Scientist: The target is an XRE-family helix-turn-helix transcriptional regulator from Paenibacillus, possibly just one domain of it. The site lies mainly on its largely nonpolar C-terminal helices.

The target sequence: MATFGEILKDLRTKRDITQPELAEIISSSRVNISNYENNKATPDYETLIKLANYFNVTTDYLLGRENAEKHFFDKTRVEDGAKEKFLAEAEALIRGKSEVKEEDIAHALKFLEFVFKDSK

The starting design, a two-helix minibinder: SNASSSSESEAERRRRQKAFARALLAIGKELYKKKLRELERLVREKGDEEAKRQAEKLKKDYRAFRKIILEIINEQ

Structure prediction before any mutation:
Amino acid sequence: MATFGEILKDLRTKRDITQPELAEIISSSRVNISNYENNKATPDYETLIKLANYFNVTTDYLLGRENAEKHFFDKTRVEDGAKEKFLAEAEALIRGKSEVKEEDIAHALKFLEFVFKDSK
Amino acid sequence: SNASSSSESEAERRRRQKAFARALLAIGKELYKKKLRELERLVREKGDEEAKRQAEKLKKDYRAFRKIILEIINEQ
């Protein structure tokens, strides 16, 4: 299973662009791109979305998720299935935090339900 | 598949969990902003009191979501 850094480097080099060029495209820094590709850092929310959009790949693919859809597709039942799988894993992650108050877990799950099930 | 390739270390599993959490935070924030804009537009354009209440609830729910995900990301 490939890491985020390995996938990012592969996508960048297949487009034949340099780390500085990618940094400009996503409004980041050369150092940040290097750190991402060497698995020394993970991108913040904005950076992850910019990378996914630029390379036309799903965030799951970019993060090396098993059986992740590589590309965005037209809205279809297949895309809905990938969304359901992502959401189910998100719920499991949140429910697995035993150190967090049950009230906060409930609020977080309500958030997921409201925003993920209403949209893409 | 070979036994060593099926045996993920604790460190690798934690790294993957954190990477997923960062992705979840990024996507969640984008969807939050989109939905909040929709609700605030309804308040502005129609004086929609229900949309106003929903926006406040959404902000509260998002804060809890964000807090939990950040704790996972920053976990030792």
């Amino acid at each position: 299973m490939a890491t985020f850094g390995e996938i990012l480097k592969d996508l960048r080099t297949k487009r034949d662009i340099t780390q500085p060029e990618l940094a400009e495209i996503i409004s980041s820094s050369r150092v940040n791109i290097s750190n991402y590709e060497n698995n020394k850092a993970t991108p913040d929310y904005e950076t992850l979305i910019k990378l996914a959009n630029y390379f036309n790949v799903t965030t799951d693919y970019l993060l090396g998720r098993e059986n992740a859809e590589k590309h965005f597709f037209d809205k279809t039942r297949v895309e809905d299935g990938a969304k359901e799988k992502f959401l189910a894993e998100a719920e499991a992650l949140i429910r697995g935090k035993s150190e967090v108050k049950e009230e906060d877990i409930a609020h977080a799950l309500k958030f997921l339900e409201f925003v993920f099930k209403d949209s893409k | 598949s070979n036994a060593s390739s099926s045996s993920e270390s604790e460190a690798e599993r934690r790294r993957r969990q954190k990477a997923f959490a960062r992705a979840l935070l990024a996507i969640g924030k984008e969807l939050y902003k989109k939905k909040l804009r929709e609700l605030e537009r309804l308040v502005r354009e129609k004086g929609d009191e229900e949309a106003k209440r929903q926006a406040e609830k959404l902000k509260k729910d998002y804060r809890a979501f964000r807090k939990i995900i950040l704790e996972i990301i920053n976990e030792q």

Colleague: Every structure and outcome here is a prediction, with no binding measurements behind it. Mutations are always in the binder, and each trial is compared with the reference, the best design so far.

Scientist: What comes of A23R, E30R and E71L?

Colleague: The model rates that design more likely to bind, so it becomes the reference. The pose shifts, but neither arginine touches the target steadily, and Leu71 only grazes the target's Val100. The contacts don't explain the gain.

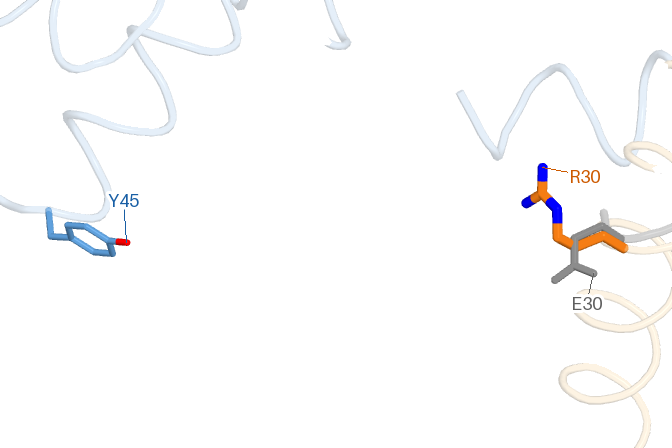
E30R near target Tyr45, with the old side chain gray, the new one orange and target residues blue. The close-ups each come from a single predicted structure, whose polar contacts are dashed; a bond that most other predictions lack is treated as absent in the text.

Scientist: What about F20Y with D61S?

Colleague: Binding becomes less likely in the model. Tyr20, in the first helix, keeps the phenylalanine's packing and adds hydrogen bonds to the backbone of target Phe86 and Ala90. Ser61, in the second, loses the aspartate's hydrogen bond and packing with target His107. Either change could be responsible.

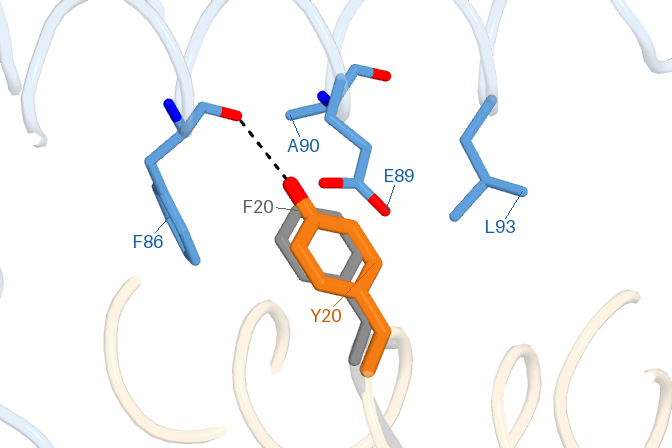
F20Y with target Phe86, Glu89, Ala90 and Leu93.

Scientist: And F20L, L31M and D61S?

Colleague: Less likely to bind, by the model. Leu20 loses the target's Ala90, Met31 keeps Val115 but loses Phe116 and Ser119, and Ser61 again gives up His107. The thinner packing may be the cost.

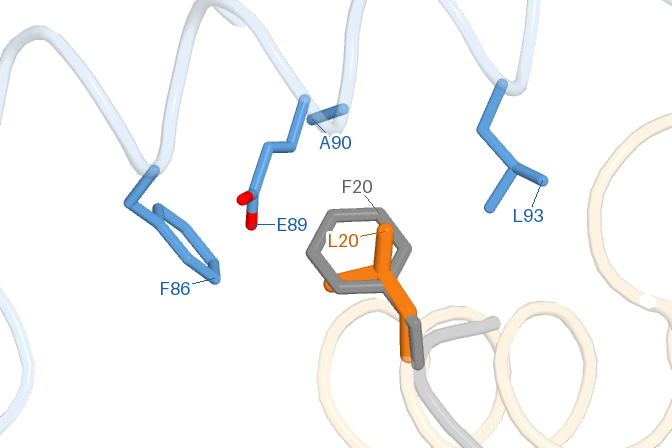
F20L with target Phe86, Glu89, Ala90 and Leu93.

Scientist: How do I27V and K60I fare?

Colleague: They make predicted binding more likely, and this design becomes the reference. The smaller Val27 keeps the target's Phe86 and trades Phe116 for Thr76 and Val78 in a loop. Binder Arg23 now hydrogen-bonds to that loop's backbone at Lys75 and Arg77. Ile60 lies against target His107 as the lysine did, minus the charge. Engaging the loop may help, but neither mutation is isolated.

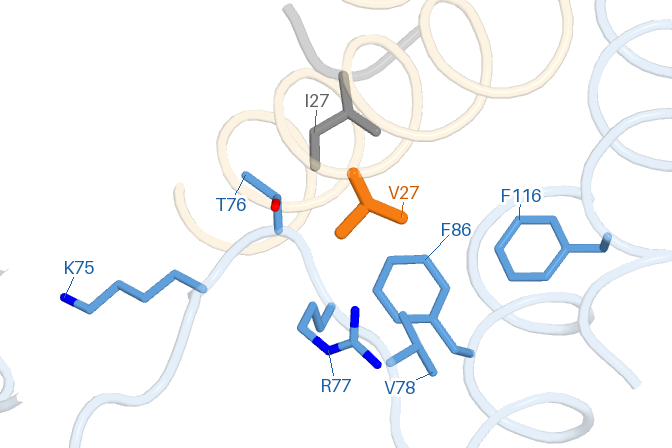
I27V with target Thr76, Val78, Phe86 and Phe116.

Scientist: What happens with R23Y, L58F and D61E?

Colleague: The modelled chance of binding falls. The pose shifts, and Tyr23 leaves the target's loop for the backbone of Asp44 and Tyr45. Phe58 adds target Val115, while the longer Glu61 touches His107 without hydrogen-bonding to it. The new contacts apparently don't repay the lost ones.

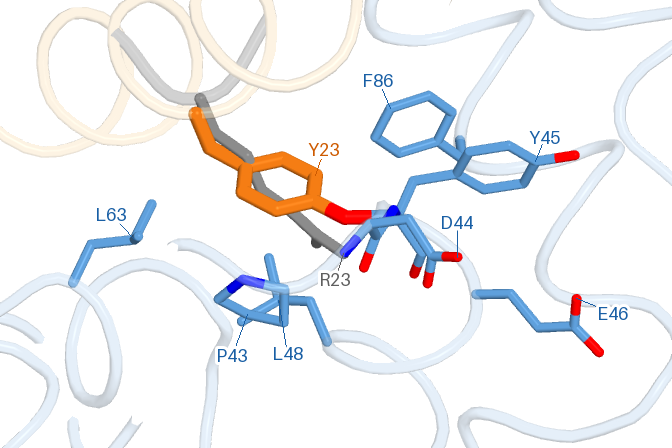
R23Y with target Asp44, Tyr45, Leu48 and Phe86.

Scientist: And A3E, A19K and K29I?

Colleague: The model finds that combination less likely to bind. None of these positions had a steady contact before. Ile29 now meets target Glu21 and Ile25, outside the main site, while binder Ala26 loses Thr76. The contacts offer no clear cause.

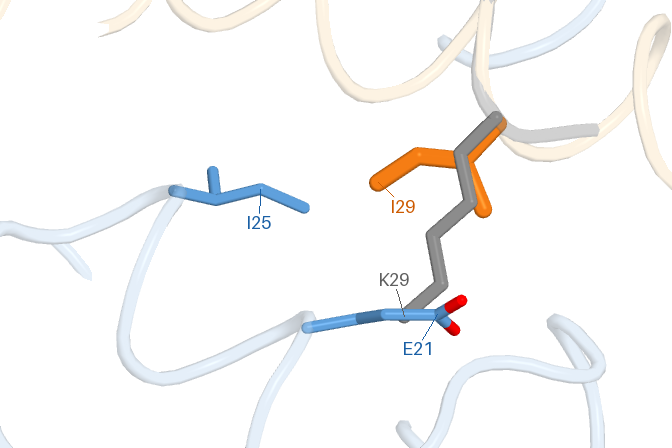
K29I with target Glu21 and Ile25.

Scientist: What do K35F, L39F and L71E do?

Colleague: They leave the design less likely to bind, by the model. Both rings rest on target Phe114, as the old side chains did, and Phe35 adds Val115. Glu71, like the leucine, hardly touches the target. Binder Arg23 loses its loop bonds, which may matter.

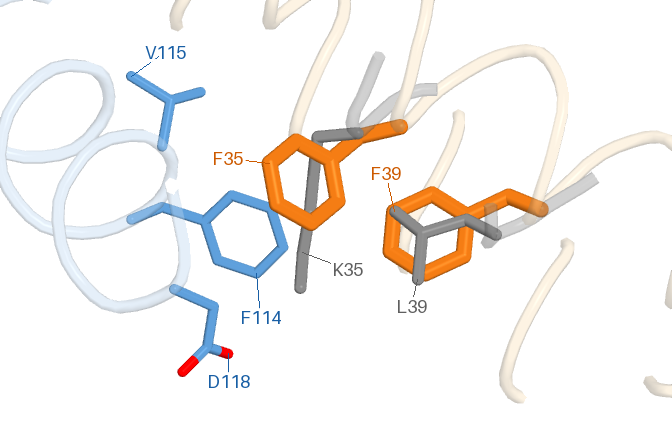
K35F and L39F with target Phe114, Val115 and Asp118.

Scientist: How about R23Q, G28A and I68M?

Colleague: Binding is far less likely in the prediction. Ala28 settles onto target Phe111, and Met68 adds Ala108 to the isoleucine's nonpolar partners. But the shorter, neutral Gln23 makes none of arginine's backbone bonds, and binder Ala26 and Val27 leave the loop too. That release may contribute.

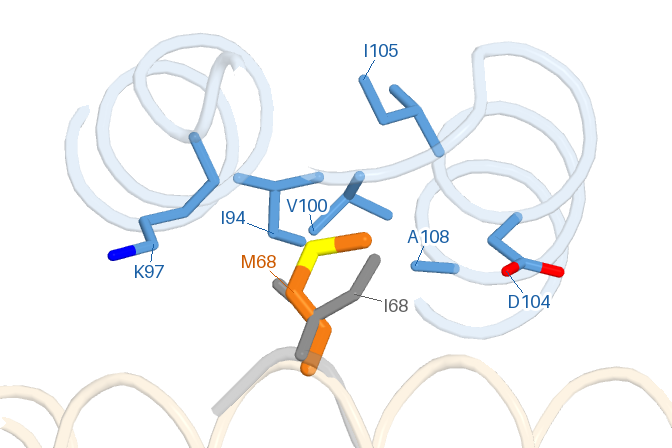
I68M with target Ile94, Val100, Asp104, Ile105 and Ala108.

Scientist: And F20M, L31I and L71M?

Colleague: That design is predicted to be less likely to bind. Met20 keeps the ring's partners, Ile31 swaps target Phe116 for Phe114, and Met71 reaches Glu99 and Val100. Binder Arg23 lets go of the loop. A flexible methionine may also fill the ring's place less snugly.

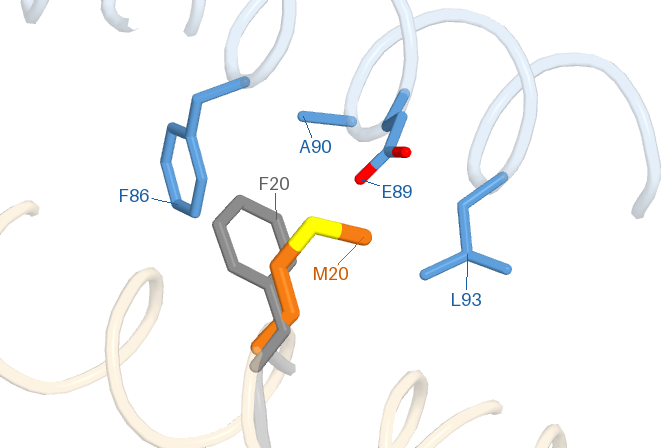
F20M with target Phe86, Glu89, Ala90 and Leu93.

Scientist: What follows from A26G and V43A?

Colleague: A lower likelihood of binding, by the model. Gly26 gives up target Thr76 for a backbone hydrogen bond to Arg15, and binder Arg23 loses the loop. Position 43 has no steady contact either way.

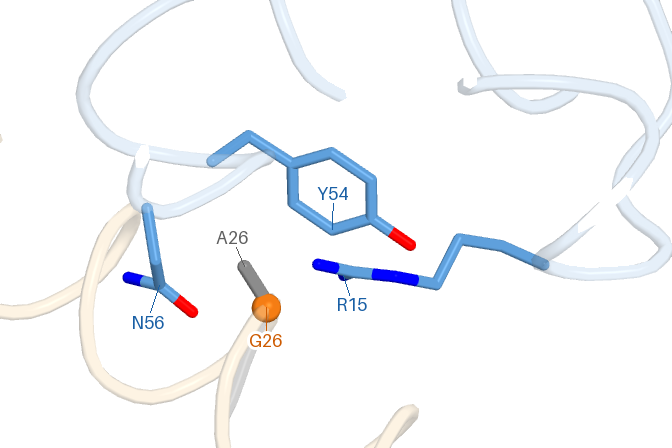
A26G with target Arg15, Tyr54 and Asn56.

Scientist: What about A21S and L31E?

Colleague: The model again makes binding less likely. Ser21 only brushes target Leu93, as alanine did. Glu31 keeps the leucine's partners, target Val115 and Phe116, but a charge is probably a poor match for those nonpolar groups.

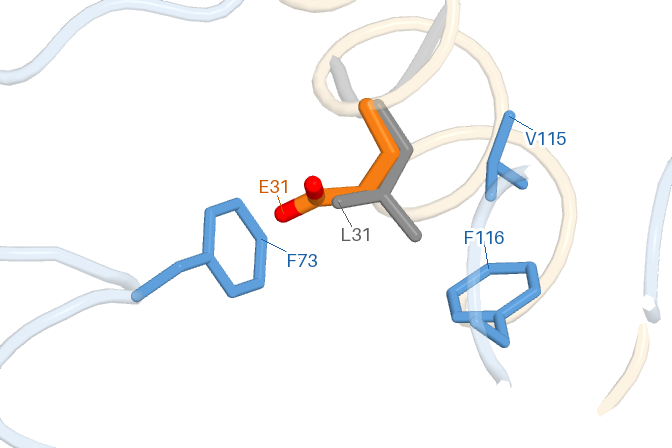
L31E with target Phe73, Val115 and Phe116.

Scientist: And D61E, Y62Q and E75W?

Colleague: Far less likely to bind, the model says. Glu61 lacks the hydrogen bond to target His107, Gln62 meets Phe111 without an aromatic ring, and Trp75 forfeits the salt bridge to Lys97. Binder Arg23 also leaves the loop, so several losses may add up.

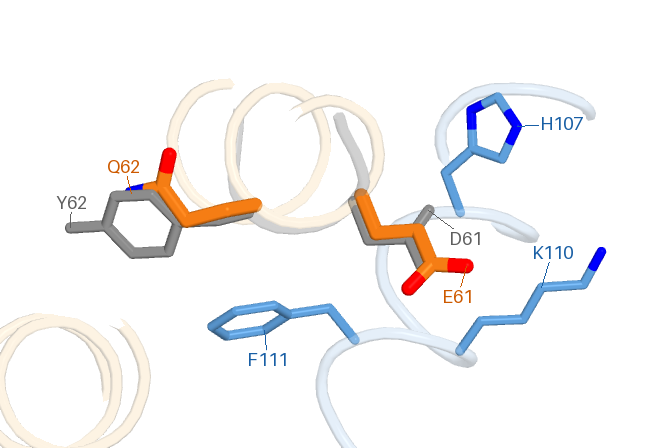
D61E and Y62Q with target His107, Lys110 and Phe111.

Scientist: How does S6P with E75A turn out?

Colleague: It comes out less likely to bind in the model. Position 6 has no steady contact before or after. Ala75 cannot form glutamate's salt bridge with target Lys97, a plausible cost, although binder Arg23 loses its loop bonds as well.

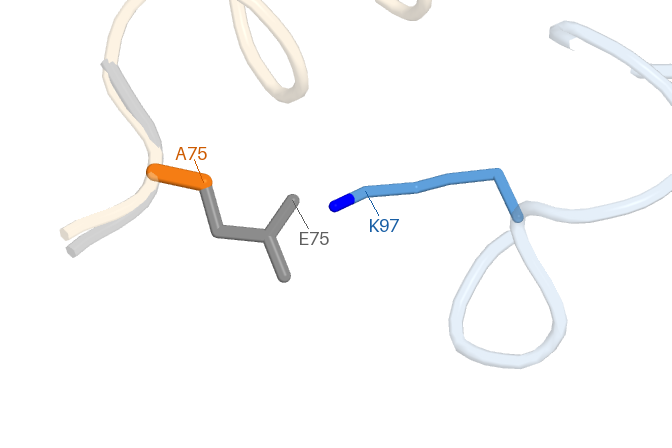
E75A with target Lys97.

Scientist: And L31Q with F65W?

Colleague: Predicted binding is less likely. Gln31 puts a polar amide where leucine met target Val115 and Phe116. The bulkier Trp65 keeps Ala108, Phe111 and Leu112 but loses Ile94, suggesting a poorer fit. Binder Arg23 slips off the loop here too.

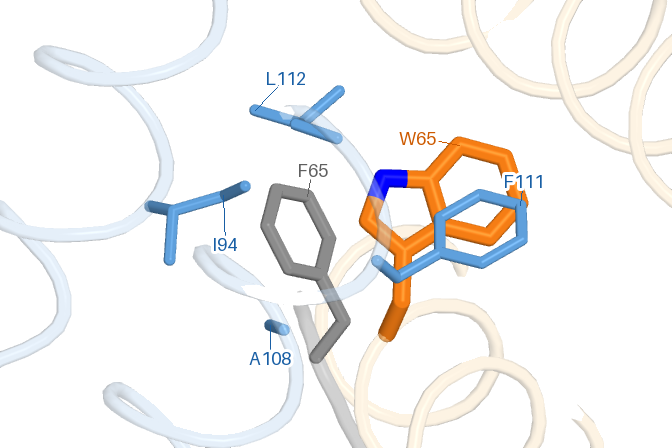
F65W with target Ile94, Ala108, Phe111 and Leu112.

Scientist: What about Q54N and D61S?

Colleague: By the model, the pair makes binding less likely. Both side chains shrink: Asn54 no longer reaches target Phe114, and Ser61 loses His107. Binder Arg23's loop bonds also go, so the cause is uncertain.

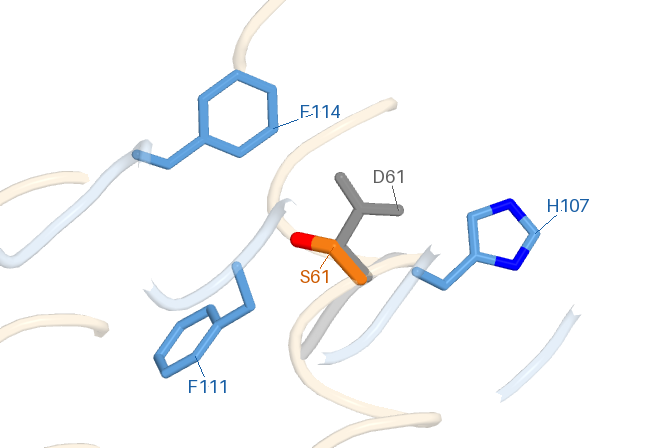
D61S with target His107, Phe111 and Phe114.

Scientist: What do A26G, V27I and R30Q give?

Colleague: A design about as likely to bind in the model, so the reference stays. In the reference, binder Arg30 hydrogen-bonds to target Thr76. Gln30 meets Arg15 instead, and Gly26 and Arg23 also lose their loop contacts. Ile27 spreads across target Asn56, Phe73, Lys75, Phe86 and Phe116, perhaps compensating. Those loop bonds therefore seem replaceable.

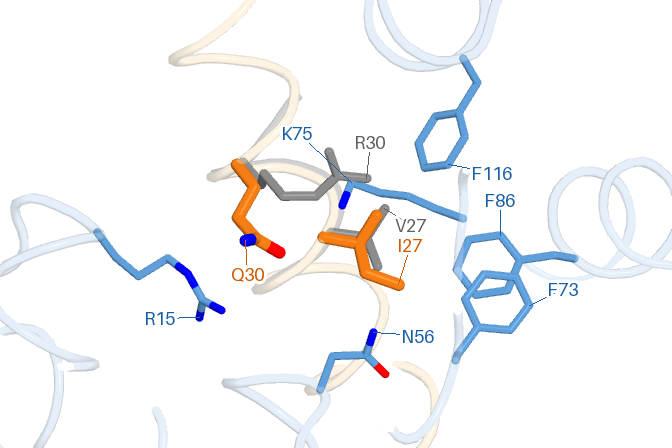
V27I and R30Q with target Arg15, Asn56, Phe73, Lys75, Phe86 and Phe116.

Scientist: And R30M, Y62F and E75A?

Colleague: The model judges that less likely to bind. Phe62 still lies on target Phe111, but Met30 loses arginine's hold on Thr76, and Ala75 loses the Lys97 salt bridge. Binder Arg23's loop bonds vanish too, perhaps with too little gained in exchange.

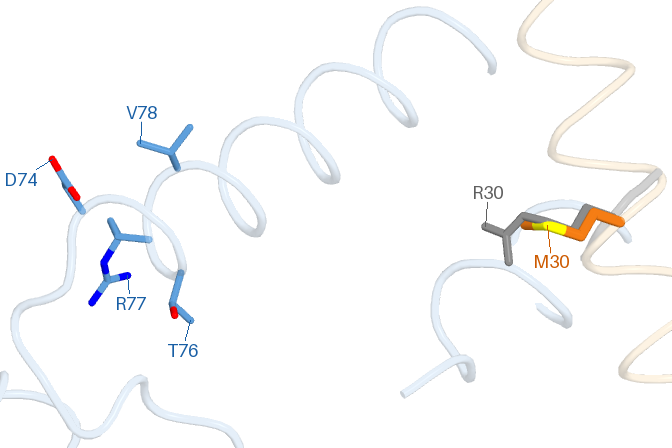
R30M with target Asp74, Thr76, Arg77 and Val78.

Scientist: Which design is best overall?

Colleague: The one carrying A23R, I27V, E30R, K60I and E71L. The model finds it more likely to bind than the start and is confident of its interface.

Its sequence: SNASSSSESEAERRRRQKAFARRLLAVGKRLYKKKLRELERLVREKGDEEAKRQAEKLKIDYRAFRKIILLIINEQ

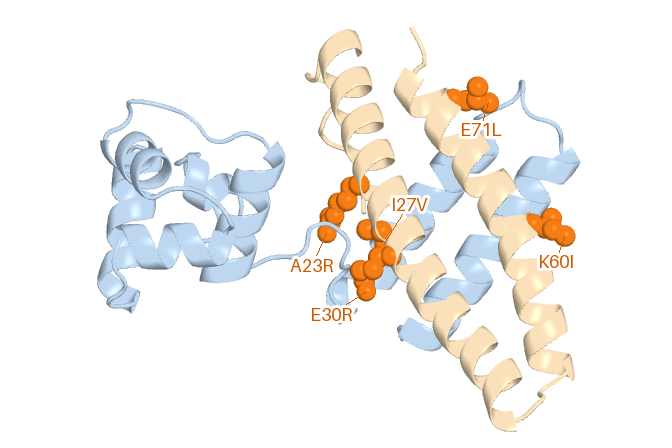
The final complex, with the target pale blue, the binder pale orange and side chains that differ from the start as orange spheres.

Scientist: So what does this target want from a binder?

Colleague: The predictions favor a nonpolar core: binder Phe20 against target Phe86 and Leu93, Leu31 against Val115 and Phe116, and Leu58, Tyr62 and Phe65 around Phe111, with Ile68 beside Ile94. Around that core, they favor binder Asp61 hydrogen-bonding to His107 and Glu75 pairing with Lys97, while Lys67 keeps its salt bridge to Asp104. Binder Arg23, Val27 and Arg30 offer one favored way to hold the target's loop.

They disfavor designs with polar residues at binder position 31, tryptophan at 65, or replacements for Phe20, Asp61 or Glu75, and extra contacts alone promise no gain. Since mutations always come in groups, each single-position preference remains an inference.